A histidine on a strand, followed directly by an aspartate and an arginine, marks the binding site on the target, a bacterial protein N-acetyltransferase of the RimJ/RimL family.

Target sequence: MKLLETERLFLRPWQKTDVADLYDYAKLPNVGPQAGWAPHQNLAESQKILEMFIAEDDTWAVVLKEENKVIGAVGLHDRKPKEELAHLPQREIGYVLHPDYWGNGYMPEAVKKVIDFSFNELKLALLWCGHYDFNEKSRRVVQKVGFQFEFEKETILTRLDHSKVIELFYSLSASDNEINE

Starting minibinder, 94 residues: DSDDELEMLKLAKKLLKQLEKEAEESSSSESSSSLKKAANFANKFIYGELSASETVKKIKKEIKNPSPEVQKILDRLEELAKKYPNFYFDFMQR

Co-folded model of the target and the binder:
Amino acid sequence: MKLLETERLFLRPWQKTDVADLYDYAKLPNVGPQAGWAPHQNLAESQKILEMFIAEDDTWAVVLKEENKVIGAVGLHDRKPKEELAHLPQREIGYVLHPDYWGNGYMPEAVKKVIDFSFNELKLALLWCGHYDFNEKSRRVVQKVGFQFEFEKETILTRLDHSKVIELFYSLSASDNEINE
Amino acid sequence: DSDDELEMLKLAKKLLKQLEKEAEESSSSESSSSLKKAANFANKFIYGELSASETVKKIKKEIKNPSPEVQKILDRLEELAKKYPNFYFDFMQR
């Protein structure tokens, strides 16, 4: 992953030394479950996930410059939620943020930078974002960065508790983004 | 075991790349379509939508006569899927 920089943030590749900061947010009961995964139980679990982040190389560590701390993650995943559009060059954005840093506009700031990179450097035609119906904070981020609702579907949270939930999907095209800069 | 899980990720990524390459190189639209469907199953596995065992099963059903490169990857992934039949990757951010 390329290093990206915003006013307050670095978006960088995950490093082996990030395990403590990863665990610090991933252990919390209100981070993973909002994104459909269980809280991390110990540092060893976070170490395993960190190795996956490094190996897949499709997720940025979100670093707050002021504290030199990893406070969350932004992913740019090779997923195609709608078959009719699967032929277009596209990615899906996913993200989480440590709750102590909510309400400061950090995640909209990070996601806007990833959108710019996606359309202007990667030359993608289409971006997706989604959230579960119970995740109001993610809904607000999606709205702030200009995504348009596309569809919803029933999903089972197999990585958490097997509950049935509604998953909402939003898209942003390269042409729509240019018009509304 | 964390080494086995990381090996599954590397295998799944290699499988996805190889299937996409073969789909683009295919001279038949039917063969290309089957390879693209198989690639989609590997992608779903990487992002936690399918288990290891479901992924192997769906790809083997879709591809009757895999290339030697694909077959080698599937054989190793099947060994790991038997060891971890209900394994899902859990690193995707939402």
């Amino acid at each position: 992953m390329k290093l990206l920089e915003t006013e307050r943030l670095f978006l960088r590749p995950w490093q082996k030394t990030d395990v403590a900061d990863l665990y610090d947010y991933a252990k919390l009961p209100n981070v993973g479950p909002q994104a459909g995964w269980a809280p991390h139980q110990n540092l060893a679990e976070s170490q395993k996930i960190l190795e996956m982040f490094i190996a897949e190389d499709d997720t940025w560590a979100v670093v707050l410059k002021e504290e030199n701390k990893v406070i969350g993650a932004v992913g740019l995943h090779d997923r195609k939620p709608k078959e009719e559009l699967a032929h277009l060059p596209q990615r899906e954005i996913g993200y989480v943020l440590h709750p102590d840093y909510w309400g400061n506009g950090y995640m909209p700031e990070a996601v806007k930078k990833v959108i710019d990179f996606s359309f202007n450097e990667l030359k993608l035609a289409l971006l997706w974002c989604g959230h579960y119906d119970f995740n109001e904070k993610s809904r607000r981020v999606v709205q702030k960065v200009g995504f348009q609702f596309e569809f919803e579907k029933e999903t089972i949270l197999t990585r958490l508790d097997h509950s049935k939930v509604i998953e909402l999907f939003y898209s942003l095209s390269a042409s729509d983004n240019e018009i509304n800069e | 075991d964390s080494d086995d899980e990381l090996e599954m990720l590397k295998l799944a990524k290699k499988l996805l790349k190889q299937l996409e390459k073969e789909a683009e190189e295919s001279s038949s639209s039917e063969s290309s379509s089957s390879l693209k469907k198989a690639a989609n199953f590997a992608n779903k596995f990487i992002y936690g939508e399918l288990s290891a065992s479901e992924t192997v099963k769906k790809i083997k059903k879709e591809i009757k006569n895999p290339s030697p490169e694909v077959q080698k990857i599937l054989d190793r992934l099947e060994e790991l899927a038997k060891k971890y039949p209900n394994f899902y990757f859990d690193f995707m951010q939402r």

The binder meets this histidine, target H77, and its surroundings through two helices, a loop and a C-terminal tail. All structures and binding effects described here are computed, not measured. Each trial mutates the baseline, the best binder design so far.

## Trial 1

R94→F replaces the terminal arginine, which forms salt bridges with target E92 and E167 and rests against A35, G130 and Y132. The variant is predicted to bind worse, and its placement is uncertain. A phenyl ring cannot pair with the two carboxylates, which likely outweighs any relief of repulsion from nearby target R79.

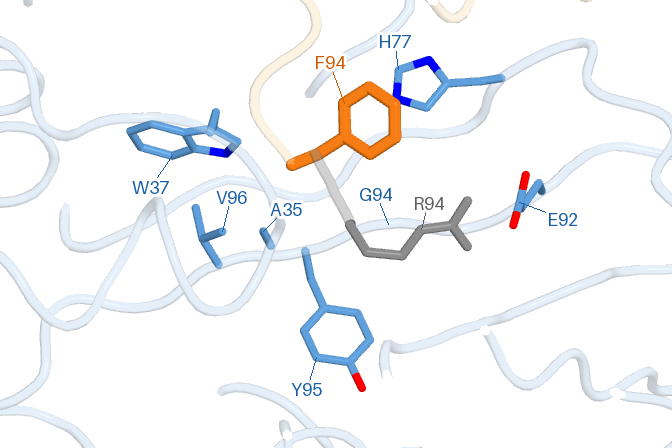
R94→F near target A35, H77 and E92, with the old side chain gray, the new one orange and target residues blue. Throughout, dashed lines are the polar contacts of just the one model drawn; a bond that most other predictions lack is treated as absent in the text.

## Trial 2

In Y47→N/Y88→T, the first tyrosine hydrogen-bonds to target E56, D58 and the D78 backbone and lies against H77 and R79, while the second grazes target T158. The pair is predicted to impair binding severely, and no reliable pose emerges. Losing the well-connected binder Y47 is the likelier cause, though it is not tested alone.

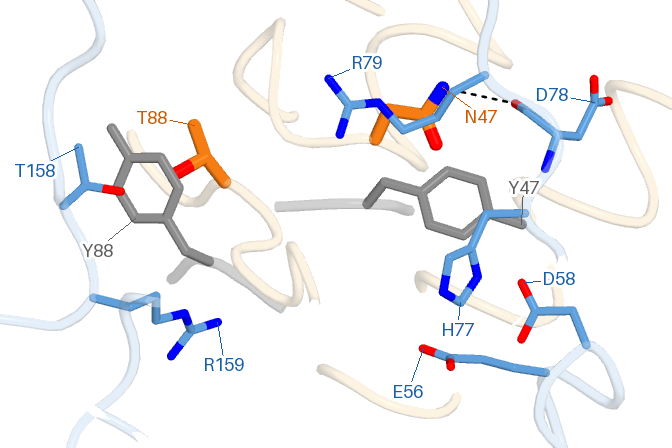
Y47→N/Y88→T with target E56, D58, H77, R79 and T158.

## Trial 3

F91→I/R94→W changes a ring that contacts target I49, M52, F53 and E56, along with the salt-bridging arginine. The result is a poorer predicted binder with no well-defined pose. As in trial 1, the missing positive charge may be responsible.

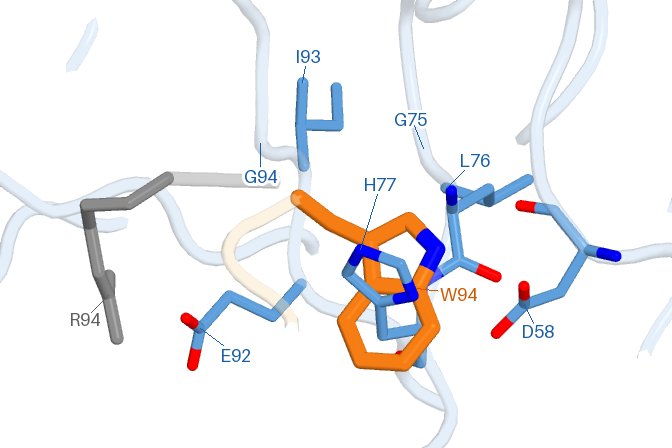
R94→W laid onto the baseline pose, near target D58, H77 and E92.

## Trial 4

M92→Y/Q93→L/R94→M replaces that arginine and its two neighbors: binder M92 touches target H77 and R79, and binder Q93 touches target F53, A73 and V96. This variant is predicted to bind far worse and cannot be placed confidently. Lost salt bridges are again a plausible contributor.

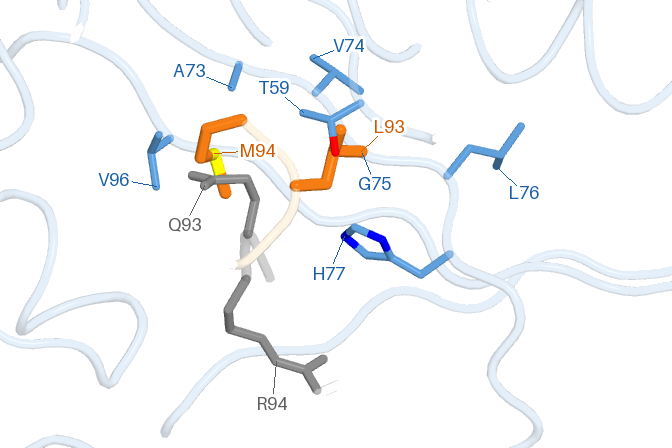
Q93→L/R94→M laid onto the baseline pose, near target A73, H77 and V96.

## Trial 5

M92→Y alone replaces the methionine lying against target H77 and R79. It is predicted to improve binding and enters the baseline. Tyrosine keeps both contacts and adds packing and a backbone hydrogen bond with target R159. A flat aromatic ring probably suits these histidine and arginine side chains, a benefit hidden by the accompanying mutations in trial 4.

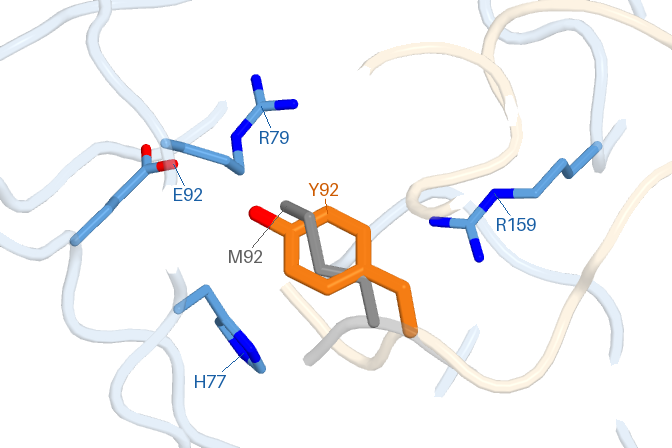
M92→Y among target H77, R79, E92 and R159.

## Trial 6

E49→K/F91→V reverses a charge paired with target R79 and shrinks the side chain on target M52 and F53. Predicted binding is essentially unchanged, and the baseline stays. The pose differs, however: binder K49 pairs with target E56 and D58, and binder V91 meets target H77 and R79. The new contacts may offset the lost ones.

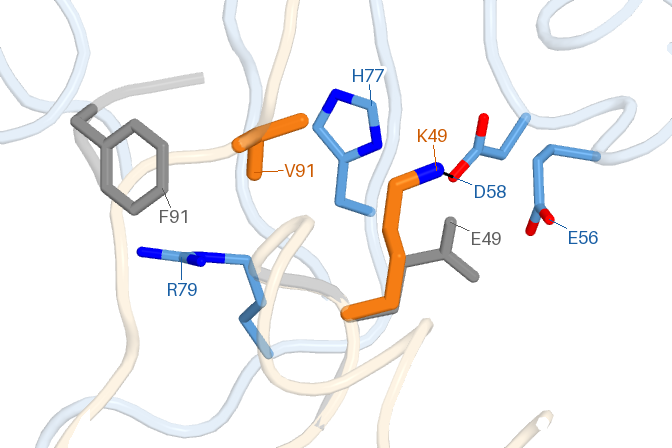
E49→K/F91→V with the old binder laid onto the new pose, near target E56, D58, H77 and R79.

## Trial 7

L6→N/D90→M/Q93→M alters a leucine on target M52, an aspartate near the like-charged target E45, and a glutamine that now hydrogen-bonds to target Y25 and touches W37, F53 and V96. The design is a far poorer predicted binder, without a dependable pose. Weaker nonpolar packing on target M52 could contribute, but the three effects cannot be separated.

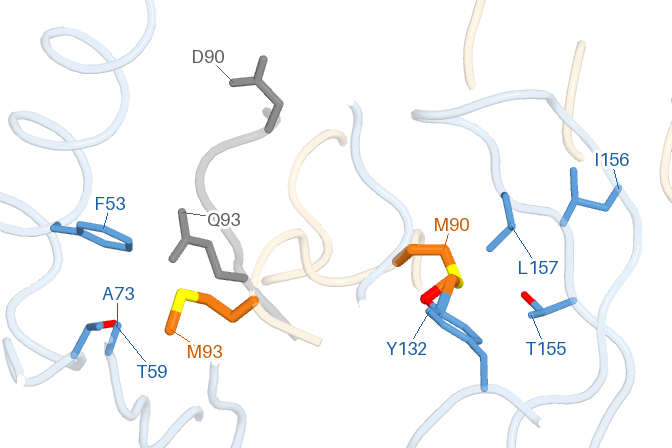
D90→M/Q93→M with target F53, T59, A73 and Y132.

## Trial 8

N43→E/F91→Y/Q93→M changes the same glutamine, the ring on target M52 and F53, and an asparagine hydrogen-bonded to the target D78 backbone. Together they are predicted to impair binding greatly, leaving the pose unresolved. One possible cause is the added negative charge beside target D78.

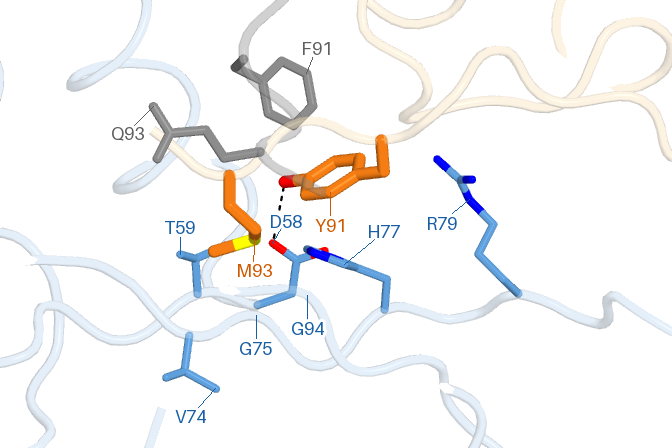
F91→Y/Q93→M with target D58, T59, H77 and R79.

## Trial 9

L6→D/L16→F replaces two leucines on the first helix, one against target M52 and one just reaching target D78. The variant is predicted to bind much worse and has no convincing placement. As in trial 7, a polar group at binder position 6 may suit the target methionine poorly, though neither trial isolates it.

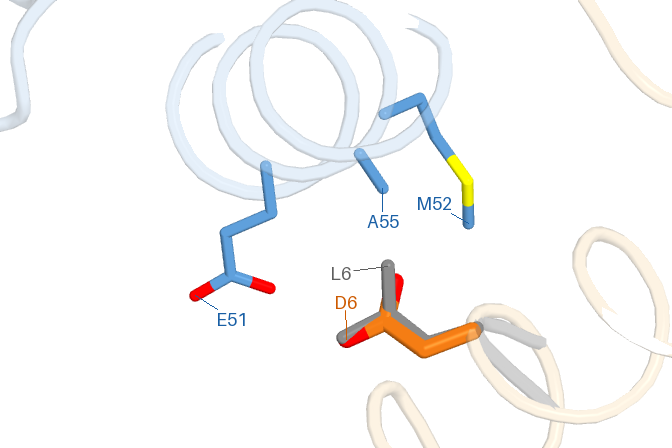
L6→D laid onto the baseline pose, beside target E51, M52 and A55.

## Trial 10

F91→K exchanges the ring among target I49, M52, F53 and E56 for a flexible, charged chain. This is predicted to impair binding. Lysine forms salt bridges with target E56 and D58 but leaves the three nonpolar residues, suggesting that these ion pairs do not repay the lost hydrophobic packing.

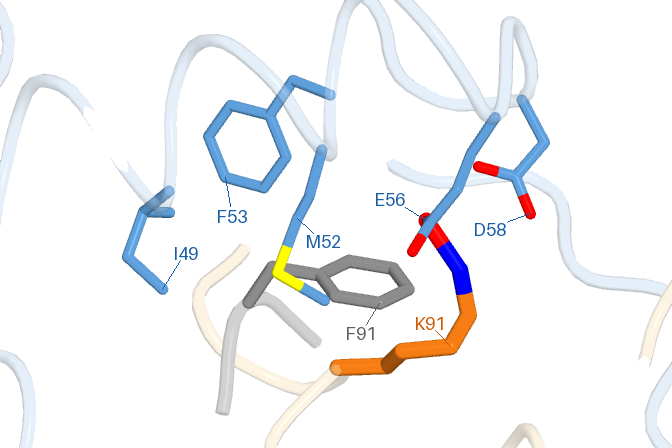
F91→K among target I49, M52, F53, E56 and D58.

## Trial 11

I46→H/D90→L changes a second-helix isoleucine that brushes target E56 and the tail aspartate near target E45. The variant is a better predicted binder and becomes the baseline. Histidine hydrogen-bonds to target E56, and leucine rests on target R159. The gain may reflect the new hydrogen bond, the replacement of repulsion with packing, or both.

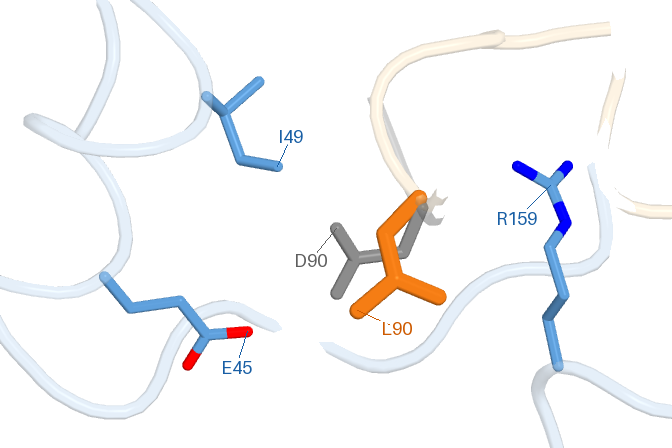
D90→L with target E45, I49 and R159.

## Trial 12

K36→R/L90→N/Q93→V replaces a second-helix lysine without a persistent target contact, the leucine on target R159, and the glutamine against target W37, F53 and V96. The design is predicted to bind better, and all three mutations carry forward. Binder R36 still has no steady partner, and binder N90 stays on target R159. Valine sits against target F53, A73, G94 and Y95, with a backbone hydrogen bond to target H77. Its fit in this largely nonpolar pocket is a plausible reason, though not tested separately.

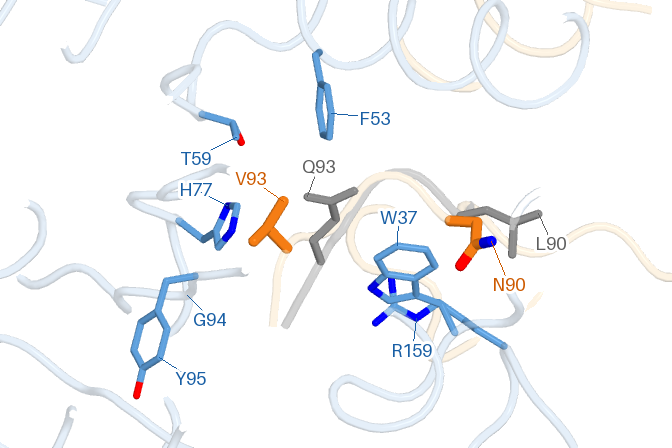
L90→N/Q93→V with target F53, H77, G94, Y95 and R159.

## Trial 13

K13→F replaces a first-helix lysine that forms a salt bridge with target E56 and a hydrogen bond to the A55 backbone. The variant is predicted to bind far worse. Phenylalanine still touches target E56 but makes neither polar interaction, so this acidic spot appears to favor a positively charged hydrogen-bond donor.

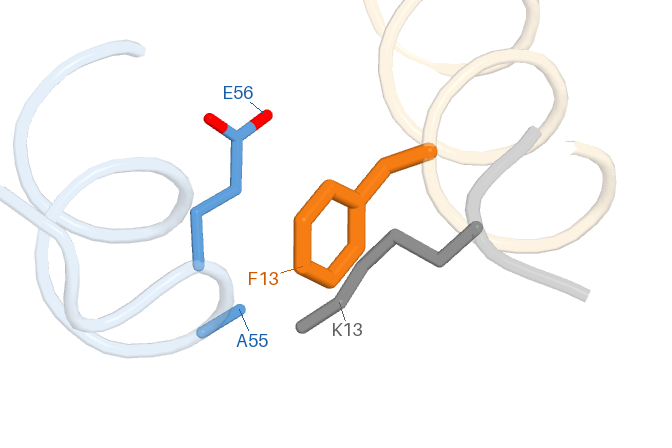
K13→F beside target A55 and E56.

## Trial 14

F91→L/V93→L changes the ring on target M52, F53 and E56 and the valine in the adjacent pocket. Predicted binding is about the same, so the baseline is retained. Binder L91 keeps the ring's partners, while binder L93 additionally reaches target T59 and V74. Both sites seem to tolerate another hydrophobic shape, although the extra contacts bring no net gain.

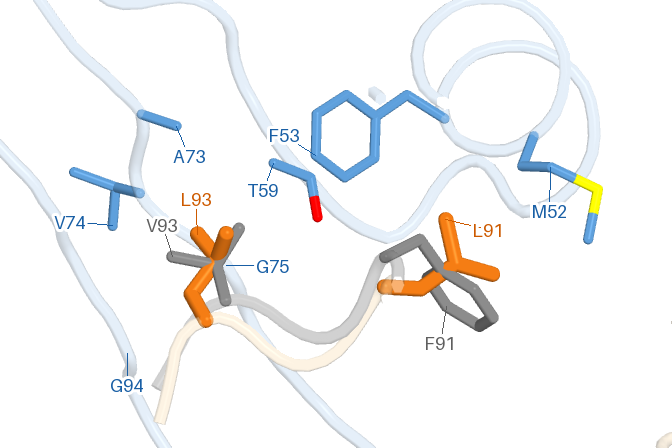
F91→L/V93→L with target M52, F53, T59, A73 and V74.

## Trial 15

Y47→W/F89→E alters the tyrosine that hydrogen-bonds to target D58 and lies along H77, D78 and R79, plus a tail phenylalanine on target M52. A much poorer predicted binder results, with no trustworthy pose. Tryptophan lacks the hydroxyl and glutamate is a poor partner for methionine, so either could be responsible.

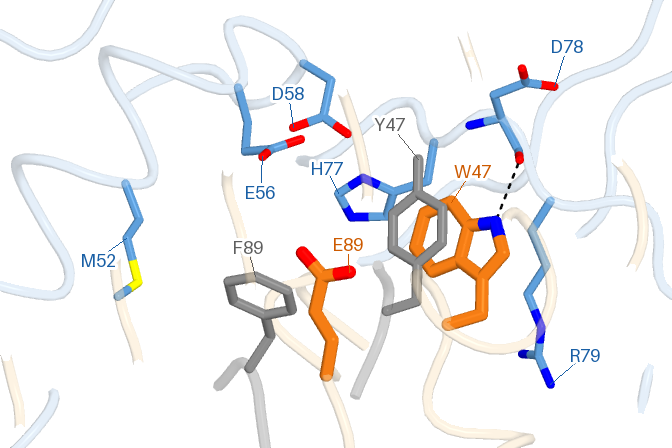
Y47→W/F89→E with target M52, D58, H77, D78 and R79.

## Trial 16

G48→N adds a side chain just after the second helix, where the glycine backbone hydrogen-bonds to target T158. The mutation is predicted to impair binding sharply. That bond disappears, asparagine only skims target R159, and the first helix loses contacts with target E51 and M52. Glycine may permit a turn or close approach that seats the whole binder.

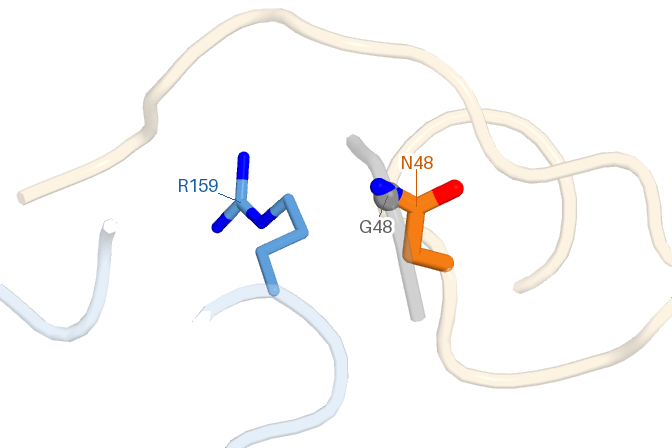
G48→N beside target R159.

## Trial 17

L16→E/N43→L/V93→L replaces a leucine grazing target D78, an asparagine hydrogen-bonded to target R79 and the D78 backbone, and the pocket valine. The variant is predicted to bind worse. Binder E16 brings a like charge near target D78, binder L43 makes neither hydrogen bond, and binder L93 remains in the pocket. Given trial 14, the two helix mutations are the likelier causes.

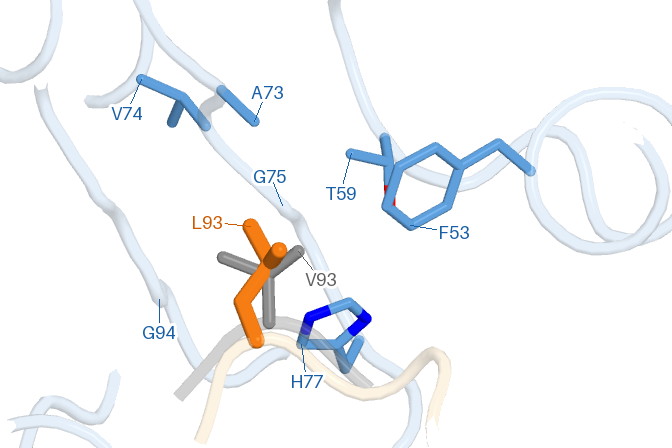
V93→L among target F53, T59, A73, V74 and G94.

## What the predictions favor

The best design comes from trial 12 and carries K36→R/I46→H/D90→N/M92→Y/Q93→V. It is predicted to bind far better than the starting design, with a confidently modelled interface.

Final sequence: DSDDELEMLKLAKKLLKQLEKEAEESSSSESSSSLRKAANFANKFHYGELSASETVKKIKKEIKNPSPEVQKILDRLEELAKKYPNFYFNFYVR

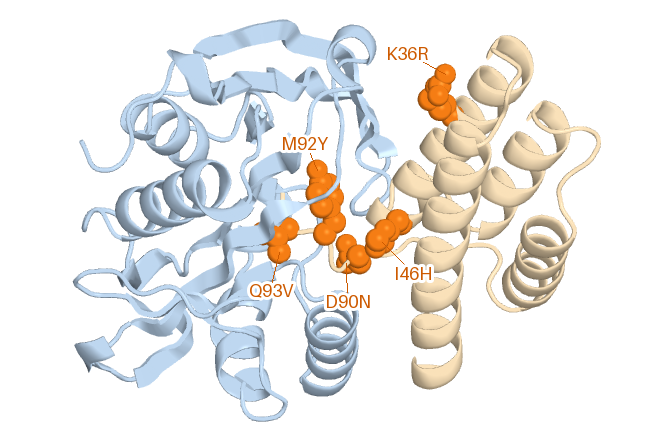
The final complex, with the target pale blue, the binder pale orange and side chains that differ from the start as orange spheres.

In the binder's tail, the predictions favor hydrophobic residues at 91 and 93 for the surface around target M52, F53 and A73, tyrosine at 92 against target H77, R79 and R159, and arginine at 94 for target E92 and E167. Elsewhere they favor lysine at binder position 13 for target E56, and glycine at 48 beside target T158.

Evidence from combined mutations is less direct. It supports binder Y47 and N43 as hydrogen-bond partners around target D78, binder H46 for target E56, an uncharged residue at binder position 90, and nonpolar residues at 6 and 89 over target M52. The predictions disfavor removing the binder's positive charges at 13 or 94 and trading hydrophobic packing for salt bridges at 91, and they suggest keeping acidic side chains away from target D78.